The target, a DUF6876 domain-containing protein: MEEFRLNSTYEFNQFAGGSESVYKYTFGIRITEGIKYLADTYECYWLLDLICIHSREIKYTQEFQVWILKRVKGNHFKLSVEDGNKNVIKEIDIRFSDFKADLVHVWLENEVIHLPNEH

The starting binder, a nanobody: EVQLVESGGGLVQAGGSLRLFCAASGFTFDEYRMAWLRQAPGKRREWVAYIYVTGMTNYADSVRDRFTISRDNAKNTVSLQMNSLKPEDTAIYFCAAVSPYVNGRQTKEEDVDHWGQGTQVTVSS

The two are predicted to dock like this:
Amino acid sequence: MEEFRLNSTYEFNQFAGGSESVYKYTFGIRITEGIKYLADTYECYWLLDLICIHSREIKYTQEFQVWILKRVKGNHFKLSVEDGNKNVIKEIDIRFSDFKADLVHVWLENEVIHLPNEH
Amino acid sequence: EVQLVESGGGLVQAGGSLRLFCAASGFTFDEYRMAWLRQAPGKRREWVAYIYVTGMTNYADSVRDRFTISRDNAKNTVSLQMNSLKPEDTAIYFCAAVSPYVNGRQTKEEDVDHWGQGTQVTVSS
Repeated sequence: MEEFRLNSTYEFNQFAGGSESVYKYTFGIRITEGIKYLADTYECYWLLDLICIHSREIKYTQEFQVWILKRVKGNHFKLSVEDGNKNVIKEIDIRFSDFKADLVHVWLENEVIHLPNEH
Repeated sequence: EVQLVESGGGLVQAGGSLRLFCAASGFTFDEYRMAWLRQAPGKRREWVAYIYVTGMTNYADSVRDRFTISRDNAKNTVSLQMNSLKPEDTAIYFCAAVSPYVNGRQTKEEDVDHWGQGTQVTVSS
């Protein structure tokens, strides 16, 4: 069974090359047009909230963060953060989500959450 | 020790207003989605409003446009401004901290990690 990798879908190609606009979000973090589209379309503002909350404890030592939401089994997911060298810094169990995809990557850098293809 | 302490309940005439407060301690408040529920005499407990960490809100249809939920993450408080009160709003109102790790479905009482004791609101006609 093939994994539904959200970042690879055609709908996100429109954000390749970055966004000219960013939106104020929370905890001093901003989000791009691509992230706003993601959160609106896949109803996952809860994911952005968790990233903003948990990034605070590591932001002093990790300016570039790769956030990964991955389906483990059924509606159980794991949310992890890596540095830019694939070292896992933290893992968070998501007890339940109806998120449609099996995998999504978002990056946090310079206090902006953006899609990998937006840089 | 985790605590959610509600206040601001009381007796009010129909058409009046009240503001409920919930003071939270003993847990990471700004990680949690916060909610108000209520239980009227002889009825099942029902969701009234909830507020996400980022300030996004949701309301039961019966209170939409009359009630406003808000939170202050610096003070660890949640409030519920209740306007244009009706006798059917009479209930015990509960503050609740809903798990941030259950997302994407209608929130159930089993998803609540912490409950307050409740505060009585009575609306006379």

The site centres on the target's helical residues Tyr45, Trp46, Asp49, Leu50, Ile53, His54 and Arg56, flanked by stretches around Phe27 and Phe96. The nanobody's first binding loop, CDR1, reaches target Arg56, CDR2 meets Thr26, Phe27 and Ile53, and CDR3 runs along Arg95 and Phe96. Numbering is sequential along each chain and follows no antibody scheme. All structures and outcomes here come from a computer model, with nothing measured in the lab.

What does Thr54→Gly do in the binder's CDR2?

Predicted affinity increases, and this mutant becomes the working design. Threonine rests against target Thr26, whereas glycine hydrogen-bonds through its backbone to target Asp49, as binder Val53 now does too. Binder Glu31 also gains a salt bridge to target Arg56. Removing the side chain probably lets the loop settle around the aspartate.

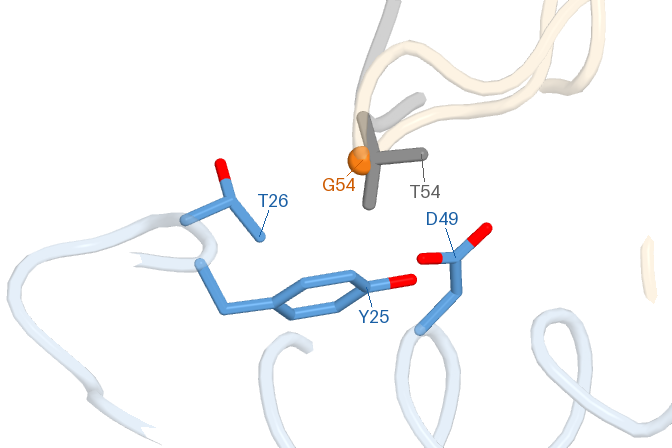
Thr54→Gly, with the old residue in gray, the new in orange, and target Tyr25, Thr26 and Asp49 in blue. Only one of the repeated predictions is pictured each time, with dashes for its possible hydrogen bonds; the description keeps to bonds found in a majority of the models.

How does Asp30→Phe + Gly104→Ala fare?

Predicted affinity holds about level, so neither swap is kept. In CDR1, phenylalanine adds contact with target Ile53, but the salt bridges from binder positions 30 and 31 to target Arg56 disappear. In CDR3, alanine meets target Phe96 and Asp98. The added packing may simply offset the lost polar bonds.

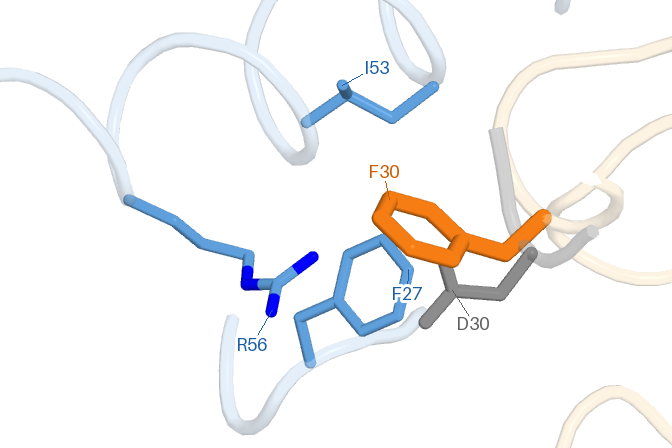
Asp30→Phe beside target Phe27, Ile53 and Arg56.

What comes of Met56→Tyr in CDR2?

By the model, the mutant is about as likely to bind, and the working design stands. Tyrosine leans on target Tyr45 just as methionine does, so here the ring finds no new partner.

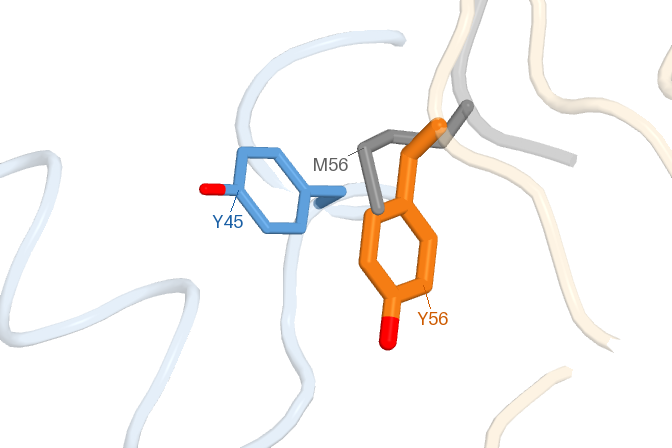
Met56→Tyr beside target Tyr45.

What about Tyr52→Leu + Gly104→Leu?

Predicted affinity decreases sharply. In CDR2, Tyr52 lies against target Trp46, while its replacement lies against Tyr45. Leu104 presses on target Asp98, and binder Tyr101 loses its backbone hydrogen bond to target Phe96. Either the missing aromatic ring or crowding in CDR3 could be responsible.

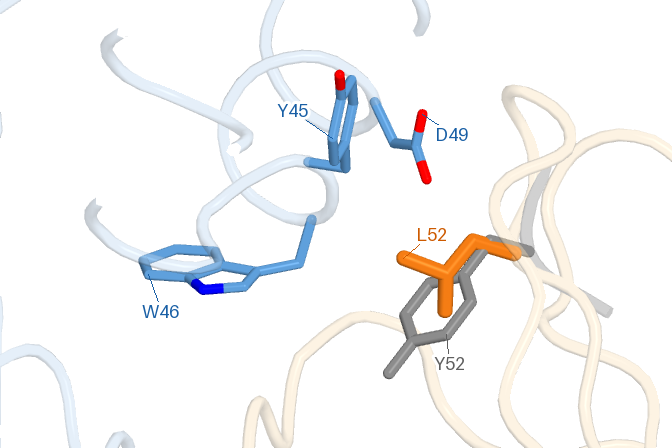
Tyr52→Leu near target Tyr45, Trp46 and Asp49.

How does the binder respond to Val53→Lys + Tyr101→Ile?

It is far less likely to bind, by the model, which cannot place it reliably. In the working design, Val53 sits among target Phe27, Asp49 and Ile53, while Tyr101 touches target Leu50 and Ile92 and hydrogen-bonds to His54. Lysine may be too long, and isoleucine lacks tyrosine's hydroxyl, but their effects cannot be separated.

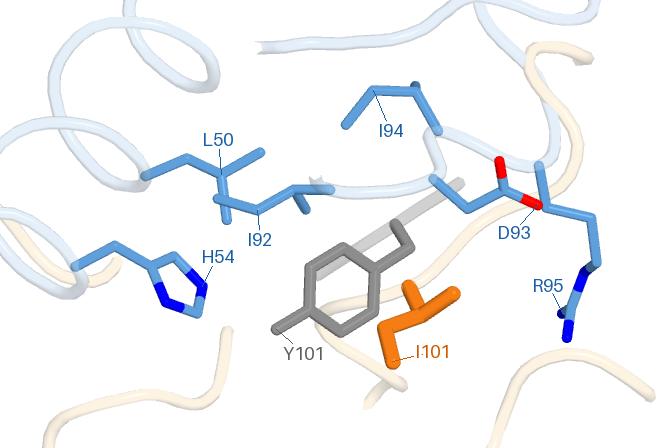
Tyr101→Ile, laid onto the earlier design's pose, near target Leu50, His54 and Ile92.

What happens with Asn103→Thr in CDR3?

Predicted affinity increases, and the swap joins the working design. Threonine keeps asparagine's contact with target Trp46, adds a backbone hydrogen bond to it, reaches Ile94 and still bonds to the backbone of Phe96. Its compact, partly polar side chain seems to suit this spot, even though binder Tyr101 gives up its backbone pairing with the target.

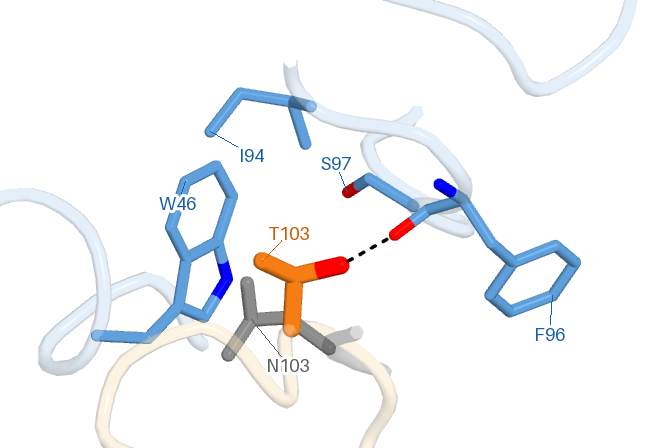
Asn103→Thr among target Trp46, Ile94, Phe96 and Ser97.

And Pro100→Phe, in the same loop?

The model makes binding much less likely. Proline touches target Ile53, and phenylalanine extends that contact to Leu50, while binder Thr103 slips off target Ile94. The extra contact may not make up for losing proline's restraint on the loop.

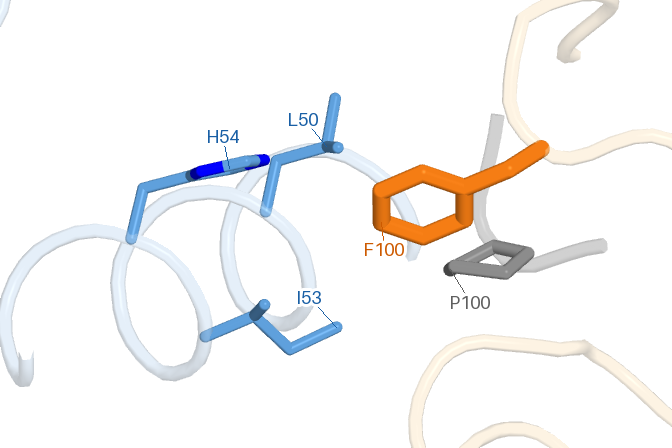
Pro100→Phe facing target Leu50, Ile53 and His54.

Where does Glu31→Ser + Val53→Tyr lead?

To a large decrease in predicted affinity. Serine loses glutamate's salt bridge to target Arg56 and only grazes Ile53. Tyr53 still meets target Phe27, but binder Tyr52 comes away from target Tyr45 and Asp49. Lost charge pairing and added bulk are both plausible causes.

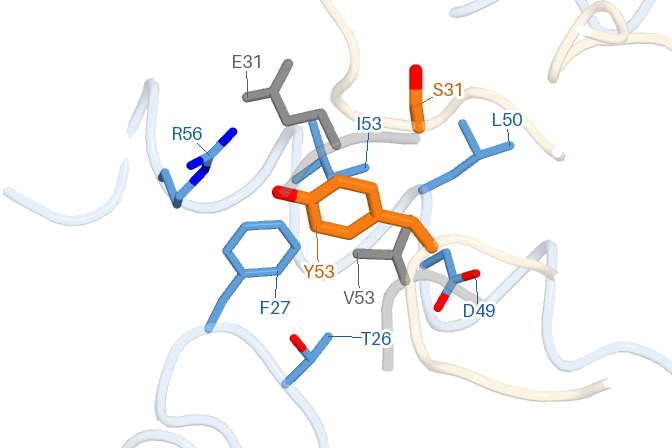
Glu31→Ser + Val53→Tyr near target Phe27, Asp49, Ile53 and Arg56.

What is the effect of Met56→Tyr + Thr107→Ile?

This mutant is more likely to bind, by the model, and both swaps are carried forward. Where methionine meets only target Tyr45, tyrosine now also reaches Tyr25, Ile31 and Lys36, a surface plausibly suited to a broad ring. Binder position 107, in CDR3, has no lasting target contact before or after. Since Met56→Tyr alone makes little difference in the earlier design with Asn103, neither swap can take sole credit.

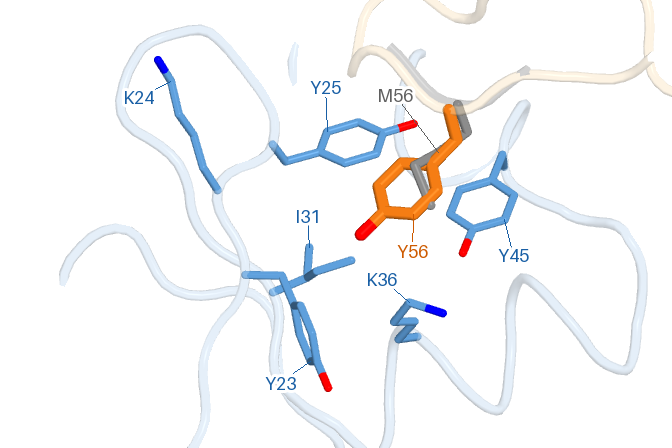
Met56→Tyr among target Tyr25, Ile31, Lys36 and Tyr45.

How does Gly54→Met play out?

Predicted affinity decreases steeply. Methionine reaches target Tyr25, Ile31, Lys36 and Tyr45, but binder positions 53 and 54 lose their backbone hydrogen bonds to target Asp49. With threonine also trailing glycine, the inference is that a side chain here obstructs the loop's approach.

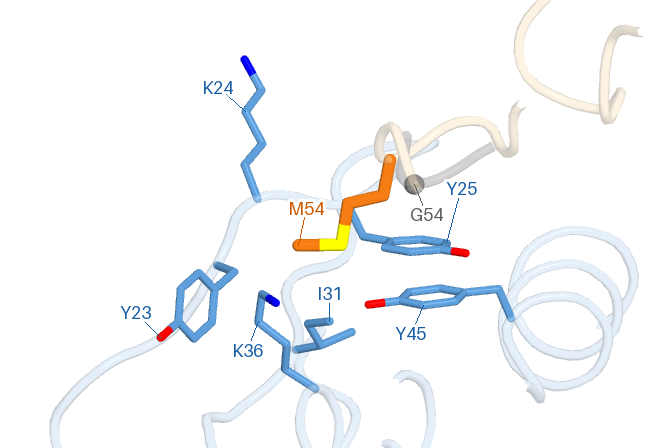
Gly54→Met, with the old binder laid onto the new pose, near target Tyr25, Ile31, Lys36 and Tyr45.

What does Thr103→Arg bring?

Binding becomes far less likely, by the model. Arginine spreads across target Trp46, Ile94, Phe96 and Ser97 but lacks threonine's backbone hydrogen bond to Trp46. A long, charged side chain probably sits poorly among these mostly hydrophobic neighbours.

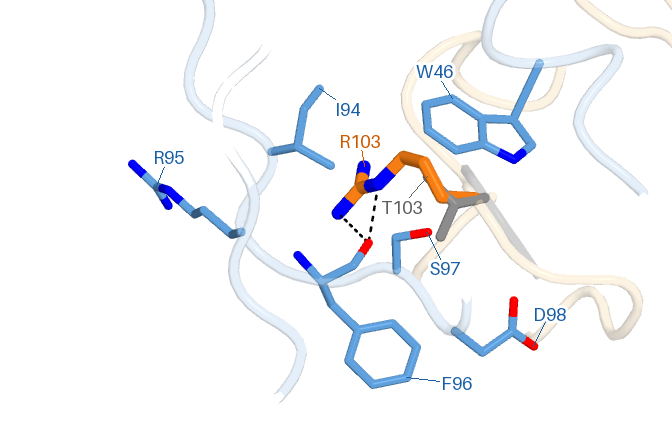
Thr103→Arg among target Trp46, Ile94, Phe96 and Ser97.

And Thr103→Gly?

Predicted affinity decreases. Glycine pairs with the backbone of target Phe96 but gives up threonine's hold on Trp46 and Ser97. This position appears to need some side chain to fill it.

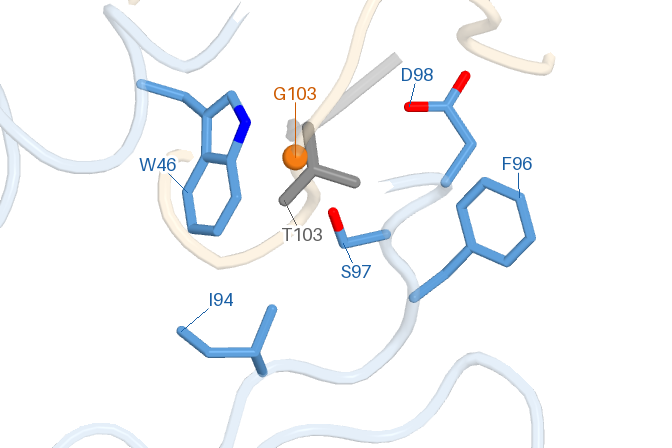
Thr103→Gly near target Trp46, Phe96 and Ser97.

What follows from Val102→Thr, next door?

Predicted affinity is essentially unchanged, and valine stays. Both residues only brush target Trp46, which may be why trading a methyl for a hydroxyl matters so little.

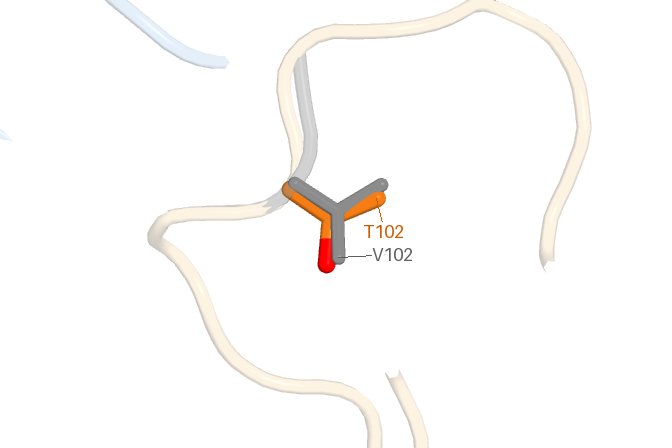
Val102→Thr, with no target residue close enough to be drawn.

How does Thr103→Tyr + Arg105→Leu turn out?

The model finds this CDR3 mutant much less likely to bind. Tyrosine contacts target Trp46 and Leu50, and leucine settles against target Glu43 and bonds through its backbone to Asp98. However, the hydrogen bond to Trp46 goes, and binder Pro100 leaves target Ile53. The pair may reseat the loop unfavorably despite the new contacts.

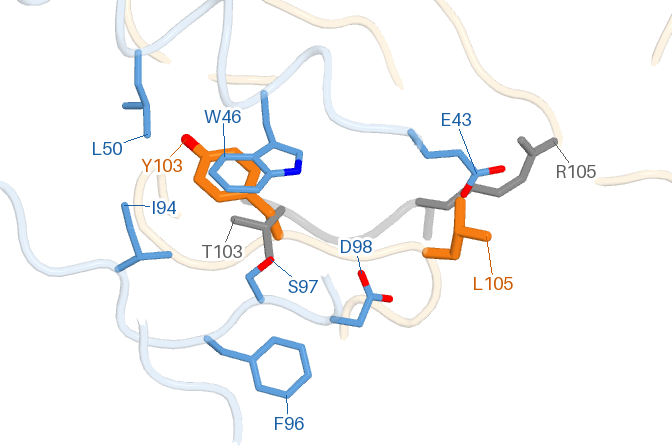
Thr103→Tyr + Arg105→Leu near target Glu43, Trp46, Leu50 and Asp98.

What about Tyr56→Gly + Val102→Ile?

There is a decrease in predicted affinity. Glycine abandons target Tyr25, Ile31 and Lys36 and scarcely reaches Tyr45, while Ile102 remains on the fringe of target Trp46. Binder Thr103 also loses its hydrogen bond to that tryptophan. The missing ring is a plausible cause, though it is not tested alone.

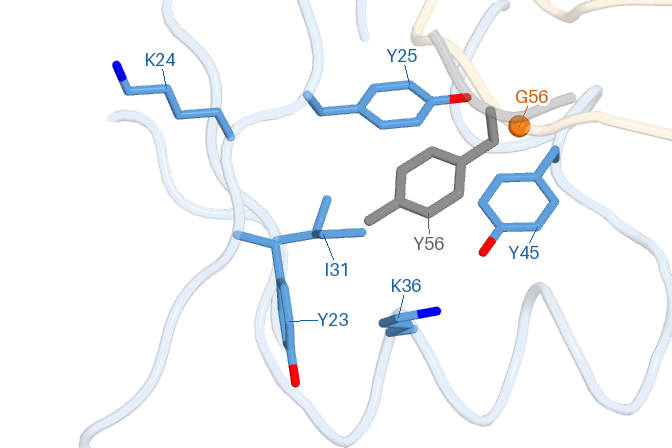
Tyr56→Gly beside target Tyr25, Ile31, Lys36 and Tyr45.

What does Val53→Trp do in CDR2?

Predicted affinity decreases greatly. Tryptophan keeps the contact with target Phe27 and the backbone bond to Asp49, but the binder shifts, parting its Glu31 from target Ile53 and Arg56 and its Tyr52 from target Tyr45. The ring seems too big for the space valine fills.

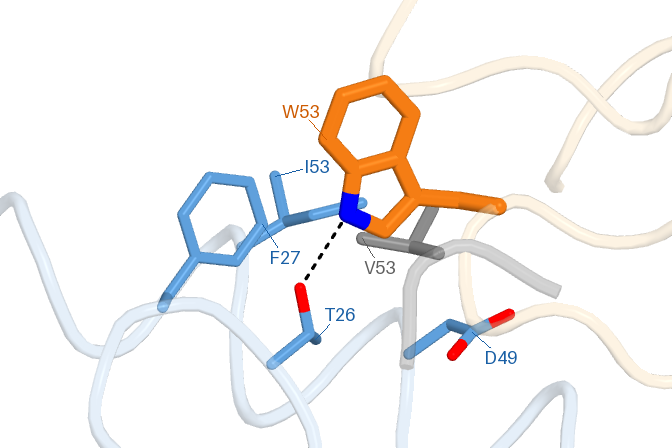
Val53→Trp among target Thr26, Phe27, Asp49 and Ile53.

How does Val53→Lys + Pro100→Gln fare?

It is far less likely to bind, by the model, and no dependable pose emerges to show new contacts. The swaps put flexible, polar side chains where valine meets target Thr26, Phe27 and Asp49 and proline meets target Ile53. Either could disturb the fit.

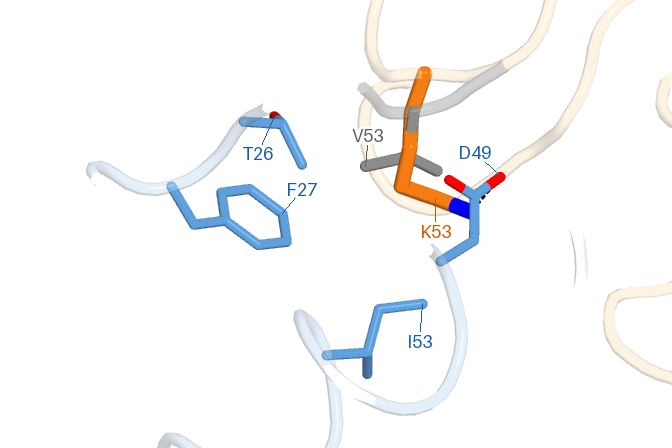
Val53→Lys with target Thr26, Phe27, Asp49 and Ile53.

Which design comes out best overall?

The one carrying Thr54→Gly + Met56→Tyr + Asn103→Thr + Thr107→Ile. Its predicted affinity is far above the start's, and its interface is modelled with confidence.

Its sequence: EVQLVESGGGLVQAGGSLRLFCAASGFTFDEYRMAWLRQAPGKRREWVAYIYVGGYTNYADSVRDRFTISRDNAKNTVSLQMNSLKPEDTAIYFCAAVSPYVTGRQIKEEDVDHWGQGTQVTVSS

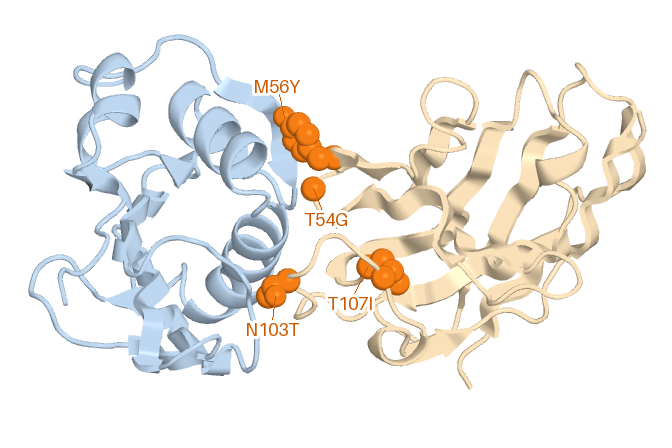
The final complex, with the target in pale blue, the binder in pale orange, and side chains that differ from the start as orange spheres.

So what does this target want from a binder?

The predictions favor a CDR2 whose backbone can reach target Asp49, with compact valine at binder position 53 and glycine at 54. On either side, the favored design has aromatic rings: Tyr52 against target Tyr45 and Trp46, and Tyr56 against target Tyr25, Ile31, Lys36 and Tyr45. In CDR3, the model prefers proline at 100 and threonine at 103, which links target Trp46 and Phe96. Binder Tyr101 hydrogen-bonds to target His54 and binder Glu31 pairs with target Arg56, though, like Tyr52, they are swapped only in combination.

The predictions disfavor bulky side chains at binder positions 53, 54, 100 and 103, even when these add contacts, and also disfavor stripping 103 down to glycine.